The target was an ATP-binding protein from Actinomycetes, or possibly a single domain of it.

Target sequence: MTRYRDRRGVKRLRLPAVLDSLDQVVAFVADIAHSSGLSGTRHRRLRLAVEEFVTNIVTHGFNGGAVDGELELLGGVEPDCVWLMLVDRGPPFDPNTISRPADLDMPLVQRRPGGLGLFLARNAADQIVYEHSGGCNCTTIVINRR

Its site combined two surfaces. One was a helix bearing the charged Arg44, Arg45, Arg47, Glu51 and Glu52 around Leu48. The other was a loop beginning near Arg100 and leading into a helix that carried Leu116, Phe119, Leu120, Asn123 and Ala124. The binder was a helical miniprotein of 70 residues.

Starting binder: NERIEDLVEKFNEILKGPDPEEVAERLEELMVDFVESLDEDEVENPEMMEILFQLFEELRRYFREILREQ

Backbone model:
Amino acid sequence: MTRYRDRRGVKRLRLPAVLDSLDQVVAFVADIAHSSGLSGTRHRRLRLAVEEFVTNIVTHGFNGGAVDGELELLGGVEPDCVWLMLVDRGPPFDPNTISRPADLDMPLVQRRPGGLGLFLARNAADQIVYEHSGGCNCTTIVINRR
Amino acid sequence: NERIEDLVEKFNEILKGPDPEEVAERLEELMVDFVESLDEDEVENPEMMEILFQLFEELRRYFREILREQ
Repeated sequence: MTRYRDRRGVKRLRLPAVLDSLDQVVAFVADIAHSSGLSGTRHRRLRLAVEEFVTNIVTHGFNGGAVDGELELLGGVEPDCVWLMLVDRGPPFDPNTISRPADLDMPLVQRRPGGLGLFLARNAADQIVYEHSGGCNCTTIVINRR
Repeated sequence: NERIEDLVEKFNEILKGPDPEEVAERLEELMVDFVESLDEDEVENPEMMEILFQLFEELRRYFREILREQ
């Protein structure tokens, strides 16, 4: 998990965990996709997944918890894949527990907008690796290069 | 695939509506209904999923560019 954080050649960006940071997030994703030669489709999938997970982090987490402070993005290119890691100190949430929108659709009294986005984001990535330790969520989104 | 083509057609028709908040709500509802109807084989269909990703990005763009102009 954390081995990607320490490798040379890893690009890194720290941002306030706010919606205004999304333009910089999208630019960071584009930079990673360009330097790795990702196709338009794979670039779109990476952008969709990262943007959606970031949006959920900055709008108070996945289950109504507040998330204050910083968001850190790390990105790297491997022979077989491109990866992007999101680091935040919000409430624990493992994206791999999302299987279908129905799993995110609560009874009418608890219904939340955005469950569609989380479902699609999870399915856009080829792999999502999640770890919660030391008070941090580390979510790594992996897109295959070929 | 006639199901995904029908979805795209309905999506584009709803986009023409005059009220941005109603358009956004109807588009989200349309996509949620479609995705909830998918079986396991359809979720693994890369062509269908790619169209869904494209429609969702269009919906997200609609939300960000039109509705956020307060």

At the outset, the binder's second helix laid Met31, Val32 and Val35 against the target's Leu116, while its third helix supplied Phe53, Phe56 and several charged side chains. Each design made swaps in the reference, the best binder up to that point. All structures and binding effects described here, however plausible, were computed and not measured.

The predicted interaction between the target and the E50D variant benefited. The binder's Glu50, on the third helix, had formed a salt bridge with the target's Arg44, and aspartate paired with Arg45 instead. The binder's Arg60 also exchanged a hydrogen bond to the backbone of the target's Leu48 for one to Thr55. A shorter acid keeps its charge with less flexibility to lose, which may have suited this basic patch. The design became the reference.

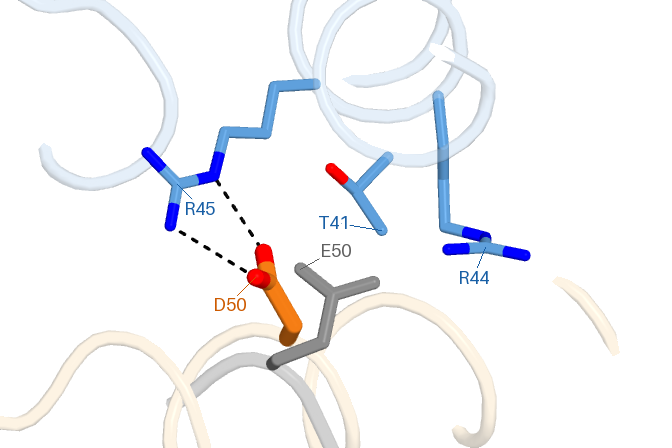
The E50D swap is shown near the target's Thr41, Arg44 and Arg45, with the old side chain gray, the new one orange and target residues blue. Dashes in these pictures mark polar contacts in a single prediction; the text goes by what most predictions agree on, which may be fewer bonds.

When E28Y+F53Y+F63I was introduced into the reference, modelled binding improved. On the second helix, Glu28 had rested against the target's Leu108, whereas tyrosine lay against Leu104, Arg111 and Leu116. On the third, Tyr53 kept the phenylalanine's packing with the target's Arg45, Leu48, Leu120 and Ala124 and added hydrogen bonds to the backbone of Asn123 and Ala124, a natural use of a hydroxyl on an already well-seated ring. Ile63 reached the target's Leu108, where Phe63 had lacked a lasting partner. New packing by the binder's Ala24, Glu29 and Val32 accompanied the loss of its Asp50–Arg45 and Glu57–Arg44 salt bridges. No single swap could be credited, and all three were carried forward.

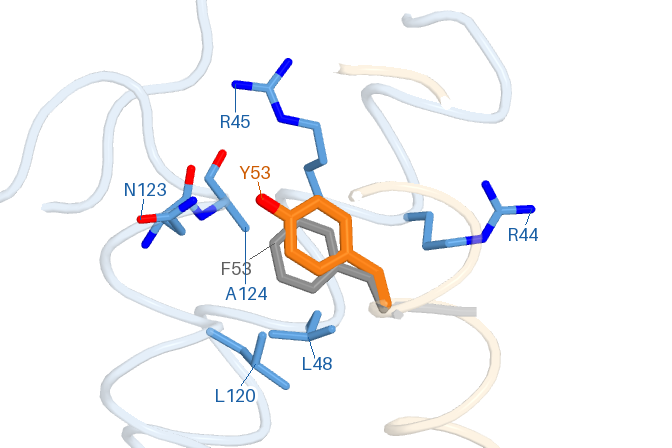
The F53Y swap is shown with the target's Arg45, Leu48, Leu120, Asn123 and Ala124.

It seemed that D50E+Q54E+E57D, placed in the reference, was unfavorable to predicted binding. Asp50 was by then paired with the target's Arg44, and Glu50 kept that bridge while touching Thr41. Glu54 added a bridge to the same arginine, against which glutamine had only packed. Asp57 still paired with the target's Arg47 and still lay near the like-charged Glu51, but no longer reached Leu48. The binder's Glu29 and Val32 also lost packing on the target's loop. An extra ion pair evidently did not make up for the other changes, which included undoing E50D.

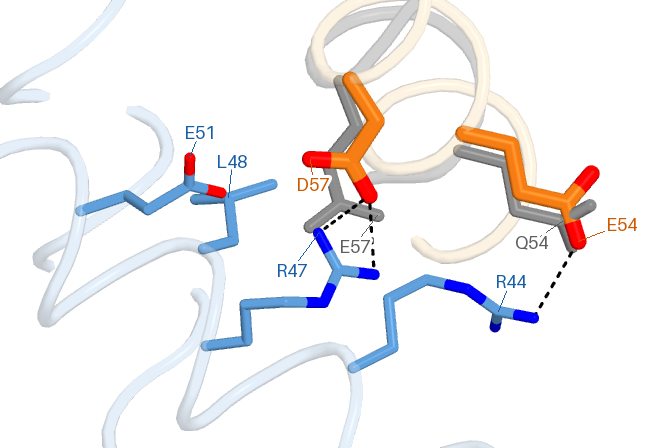
The E57D and Q54E swaps are shown beside the target's Arg44, Arg47, Leu48 and Glu51.

According to the structural model, E29Q+L67Y+Q70E left binding essentially unaffected. Gln29 gave up the glutamate's contact with the target's Leu104, and the binder's Val32 parted from Pro101. Near the binder's C-terminus, Tyr67 settled against the target's Val109, which leucine had only grazed, while Glu70 lost the glutamine's faint contact with it. These peripheral changes may have cancelled or simply mattered little, and the reference was retained.

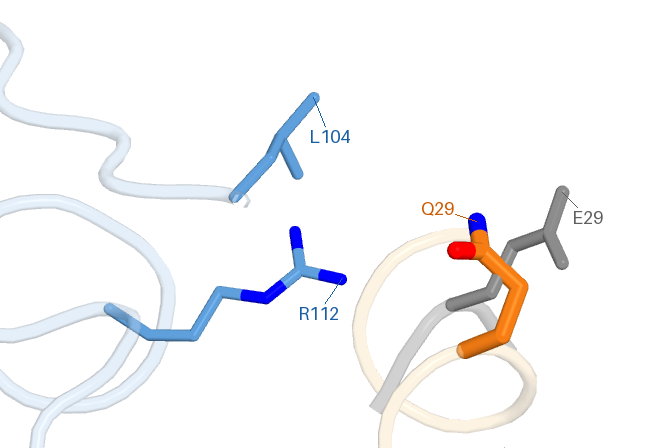
The E29Q swap is shown near the target's Leu104 and Arg112.

The computed interaction between the target and the V43I variant was about the same as before. In the loop joining the binder's second and third helices, valine had brushed the target's Asn123. Isoleucine brushed Arg100 as well, but its added methyl group found no firm seat. Elsewhere the binder gained packing on the target's Arg44 and Leu22 and lost some on Leu104 and Leu108. The swap was not kept.

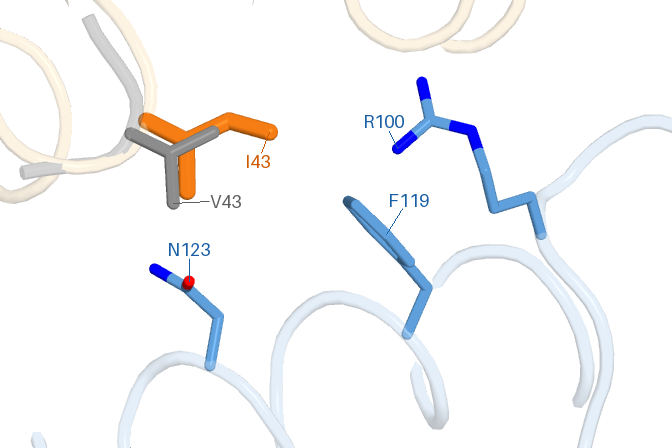
The V43I swap is shown with the target's Arg100, Phe119 and Asn123.

With E25L+E57D+L67E in the reference, predicted binding declined. Glu25, on the second helix, had packed and paired with the target's Arg111; leucine could form no salt bridge and lay against Leu108 instead. Asp57 again held the target's Arg47 but lost Leu48, and Glu67 dropped a marginal contact with Val109. The binder's Ala24, Tyr28 and Glu29 each shed a contact with the target's loop. E57D had now appeared in two poorer designs, which hinted that glutamate's reach was useful, although the swap was never tested alone.

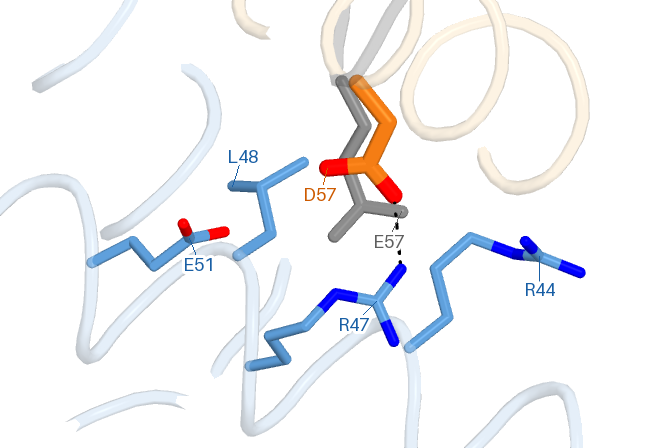
The E57D swap is shown among the target's Arg44, Arg47, Leu48 and Glu51.

E25A+M31G+L38G appeared strongly unfavorable to modelled binding, and no reliable placement of the binder emerged. The swaps removed the side chains through which Glu25 had paired with the target's Arg111, Met31 had covered Leu116, and Leu38, in the binder's loop, had leaned on Phe119. Glycine offers almost no nonpolar surface and tends to destabilize a helix, so both the interface and the binder's own fold may have suffered.

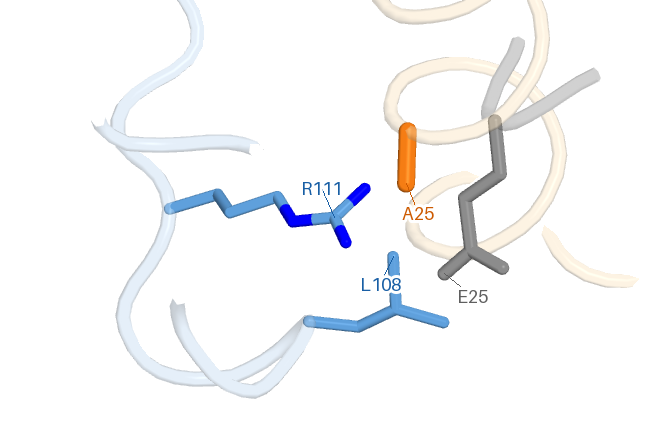
The E25A swap is shown near the target's Leu108 and Arg111.

In the structural model, E29D+M31K+Q54H sharply decreased binding, again leaving the complex without a trustworthy arrangement. In the reference, Glu29 had touched the target's Leu104, Met31 its Leu116 and Gln54 its Arg44. Lysine resembles methionine in length but would bring a charge to a hydrophobic contact. Since glycine at position 31 had also accompanied a large decline, a need for a nonpolar side chain there was a reasonable inference, though neither design isolated it.

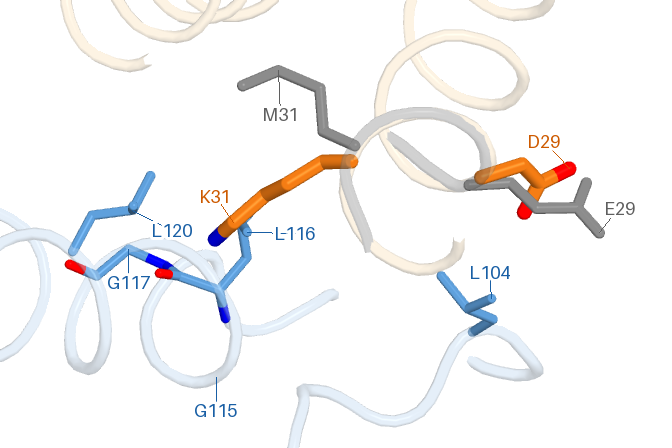
The E29D and M31K swaps are shown near the target's Leu104, Leu116 and Leu120, with the variant laid onto the earlier design's pose.

The predicted interaction between the target and the V32F+R60A+I66V variant suffered. Val32 had fitted against the target's Pro101 and Leu116, yet the larger phenylalanine only skimmed Leu116. Arg60, on the third helix, had lain across the target's Glu51 and Glu52 and formed a salt bridge with the latter; alanine did neither. Val66 lost the isoleucine's slight contact with the target's Leu108. The binder's Phe56 gained packing on Glu52, but its Ala24, Tyr28 and Glu29 lost contacts with the target's loop. Poor fit at position 32 and an unpartnered acidic patch were both plausible causes.

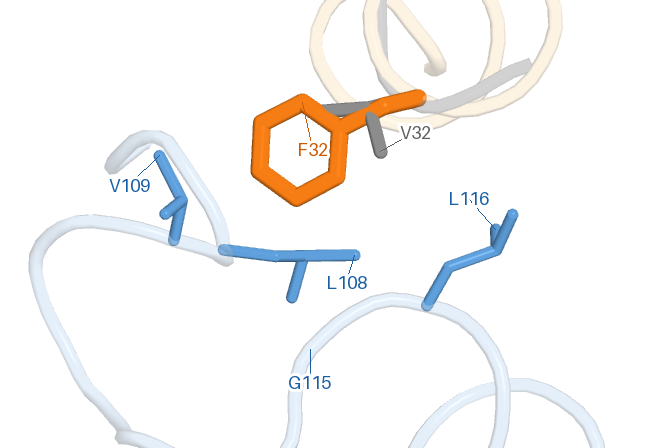
The V32F swap is shown near the target's Leu108, Val109, Gly115 and Leu116, with the old binder laid onto the new pose.

When A24W was introduced into the reference, computed binding held steady. Alanine, on the second helix, had touched the target's Leu108, and tryptophan lay against Arg111 instead. The binder gained packing on the target's Arg44 and Leu22, while its Glu29, Val32 and Ile63 lost theirs on the target's loop. This position apparently had room for a large ring but drew no net benefit from it, and alanine stayed.

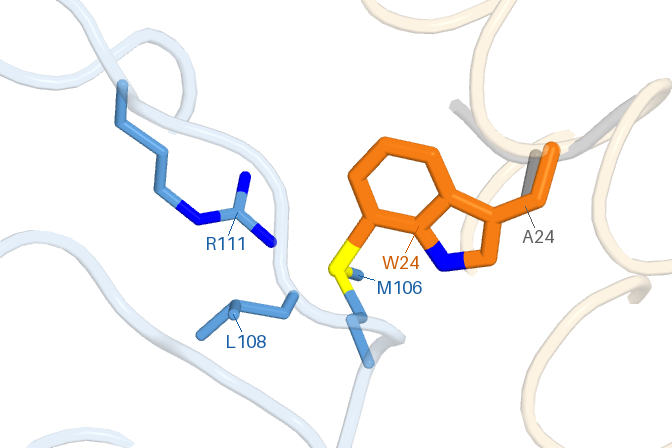
The A24W swap is shown with the target's Met106, Leu108 and Arg111.

It seemed that Y53D alone was highly unfavorable to predicted binding, and the model could no longer place the binder with confidence. Tyr53 had nestled among the target's Arg45, Leu48, Leu120 and Ala124 while hydrogen bonding to the backbone of Asn123 and Ala124. Aspartate would be too short to fill that space and would put a charge beside the leucines. The nearby arginines evidently offered too little in return, which marked the ring as a likely anchor.

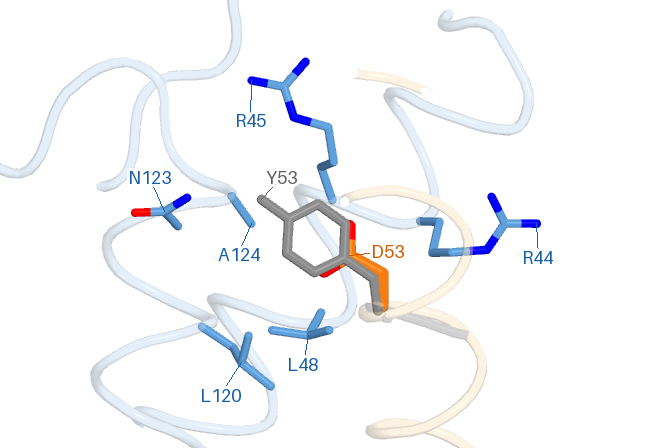
The Y53D swap is shown among the target's Arg45, Leu48, Leu120, Asn123 and Ala124, with the variant laid onto the earlier design's pose.

According to the structural model, D50W greatly decreased binding, and it too yielded no dependable complex. The swap replaced the acid that had paired with the target's Arg44 with a bulky, neutral ring. Lost charge pairing, crowding or both could have been responsible. Considered alongside the earlier advantage of aspartate over glutamate, the result suggested that this position preferred a small acid.

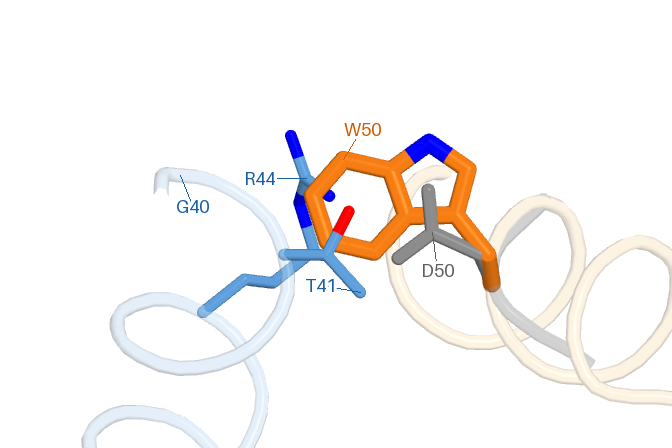
The D50W swap is shown near the target's Gly40, Thr41 and Arg44, with the variant laid onto the earlier design's pose.

The modelled interaction between the target and the E25Y+Y28E+V35F variant suffered badly. Tyr25 surrendered the salt bridge with the target's Arg111 and made only glancing contact with Leu108. Glu28 took over the bridge, but at the cost of the tyrosine's packing on Leu104, Arg111 and Leu116. Phe35 kept the valine's contacts with the target's Leu116 and Phe119 and extended to Leu120. The binder's Glu57 regained Arg44, while its Glu29 and Val32 came away from the target's loop. Losing the ring at position 28 was a plausible cause, though the extra bulk at 35 might also have disturbed the fit.

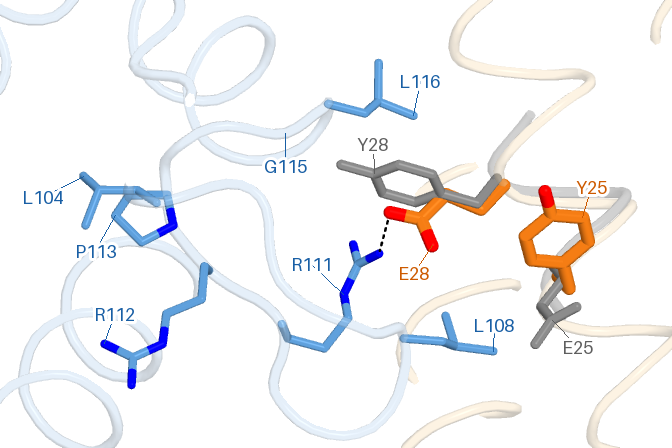
The Y28E and E25Y swaps are shown with the target's Leu104, Leu108, Arg111 and Leu116.

Once E36N+F56Y+L67E was introduced into the reference, predicted binding improved. Tyr56, on the third helix, preserved the phenylalanine's packing on the target's Leu48, Leu116, Gly117 and Leu120, and added both packing and a hydrogen bond to Glu52. Asn36 lightly touched the target's Arg100 as well as the Pro101 that glutamate had grazed, and Glu67 again let go of Val109. The binder's Tyr28 gained a hydrogen bond to the backbone of Leu116, and the backbone of its Val43 gained one to Asn123, although some packing on the target's Leu108, Arg111 and Leu48 was lost. The new hydroxyl offered the most direct explanation, but its effect was not isolated. All three swaps entered the reference.

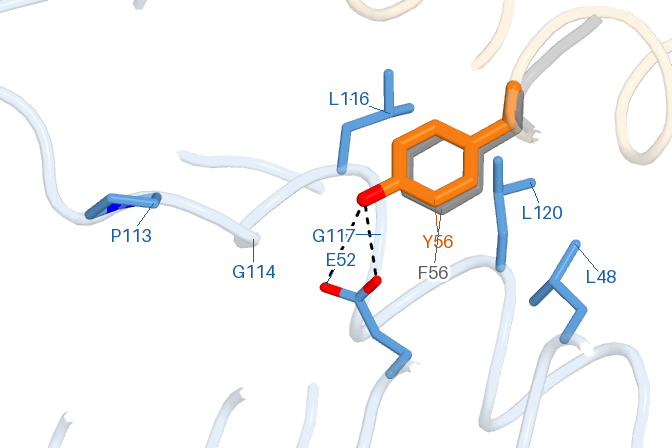
The F56Y swap is shown with the target's Leu48, Glu52, Leu116, Gly117 and Leu120.

E29R, placed in this reference, seemed inconsequential for computed binding. Glu29 was by then only brushing the target's Leu104, and arginine came just within reach of Asp103 and Asp105 without forming a salt bridge. Charges at a solvent-exposed rim are largely screened by water, which could explain why the reversal mattered so little. The reference was unchanged.

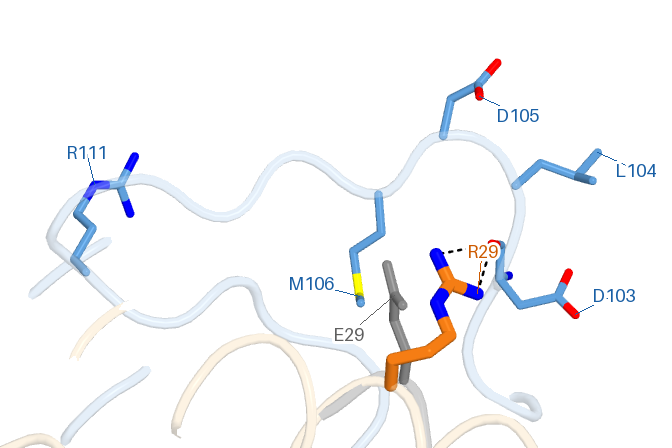
The E29R swap is shown near the target's Asp103, Leu104 and Asp105.

By the structural model, E25L+L38M+Y53R decreased binding. Leu25 traded the glutamate's packing on the target's Leu108 for a faint contact with Leu104. Met38 kept the leucine's hydrogen bond to the target's Arg100, as befitted a bond made by the backbone. Arg53 still packed on the target's Arg45, Leu48, Leu120 and Ala124, but it lost the tyrosine's hydrogen bonds and brought a like charge close to Arg45. The binder's Met49 gained contact with Asn123, while its Val35, Val43 and Asp50 each lost an interaction. Arginine's long stem may have partly imitated the ring, as aspartate could not, but neither charged replacement appeared to suit the pocket.

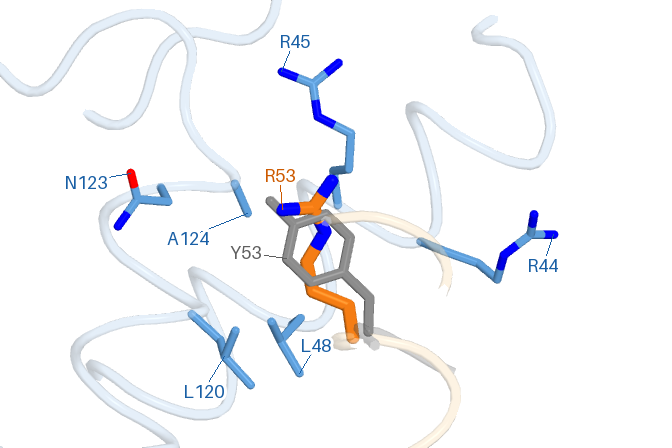
The Y53R swap is shown among the target's Arg44, Arg45, Leu48, Leu120, Asn123 and Ala124.

The best design overall therefore carried E28Y+E36N+D50 in place of Glu50, together with F53Y+F56Y+F63I+L67E. Its interface was modelled with confidence, and its predicted binding was far better than that of the starting binder.

Final binder: NERIEDLVEKFNEILKGPDPEEVAERLYELMVDFVNSLDEDEVENPEMMDILYQLYEELRRYIREIEREQ

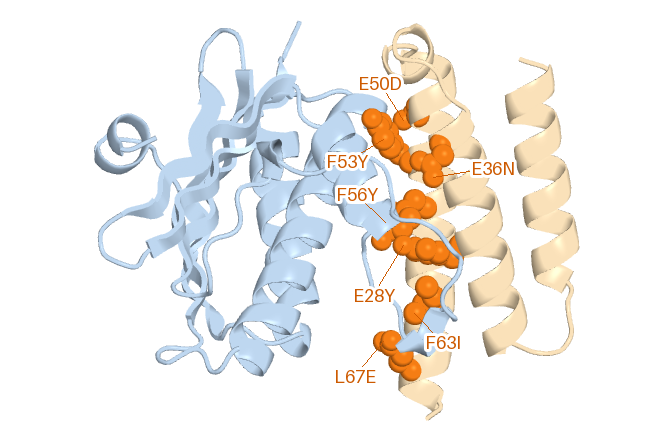
The whole final complex is shown with the target pale blue, the binder pale orange and the side chains that differ from the start as orange spheres.

For this target, the predictions favored aromatic rings that covered nonpolar surface while offering a hydroxyl to a polar partner. The binder's Tyr53 lay by the target's Leu48 and Leu120 and bonded to Asn123 and Ala124. Its Tyr56 spanned Leu48 and Leu116 and reached Glu52, and its Tyr28 covered Leu104 and Leu116 while bonding to the target's backbone. Modest nonpolar side chains at binder positions 31, 32 and 35 completed the cover of Leu116. Around this core, the favored binder set a short acid at 50 against Arg44, a glutamate at 57 against Arg47, and arginines at 60 and 64 against the acidic patch of Glu51 and Glu52.

The clearest things to avoid, by prediction, were aspartate at 53 and tryptophan at 50. Designs with several swaps also argued, less directly, against arginine at 53, glycine or lysine at 31, large rings at 32 or 35, shorter side chains at 57 or 60, and loss of the tyrosine at 28. The swaps tried singly at 24, 29 and 43 made little predicted difference.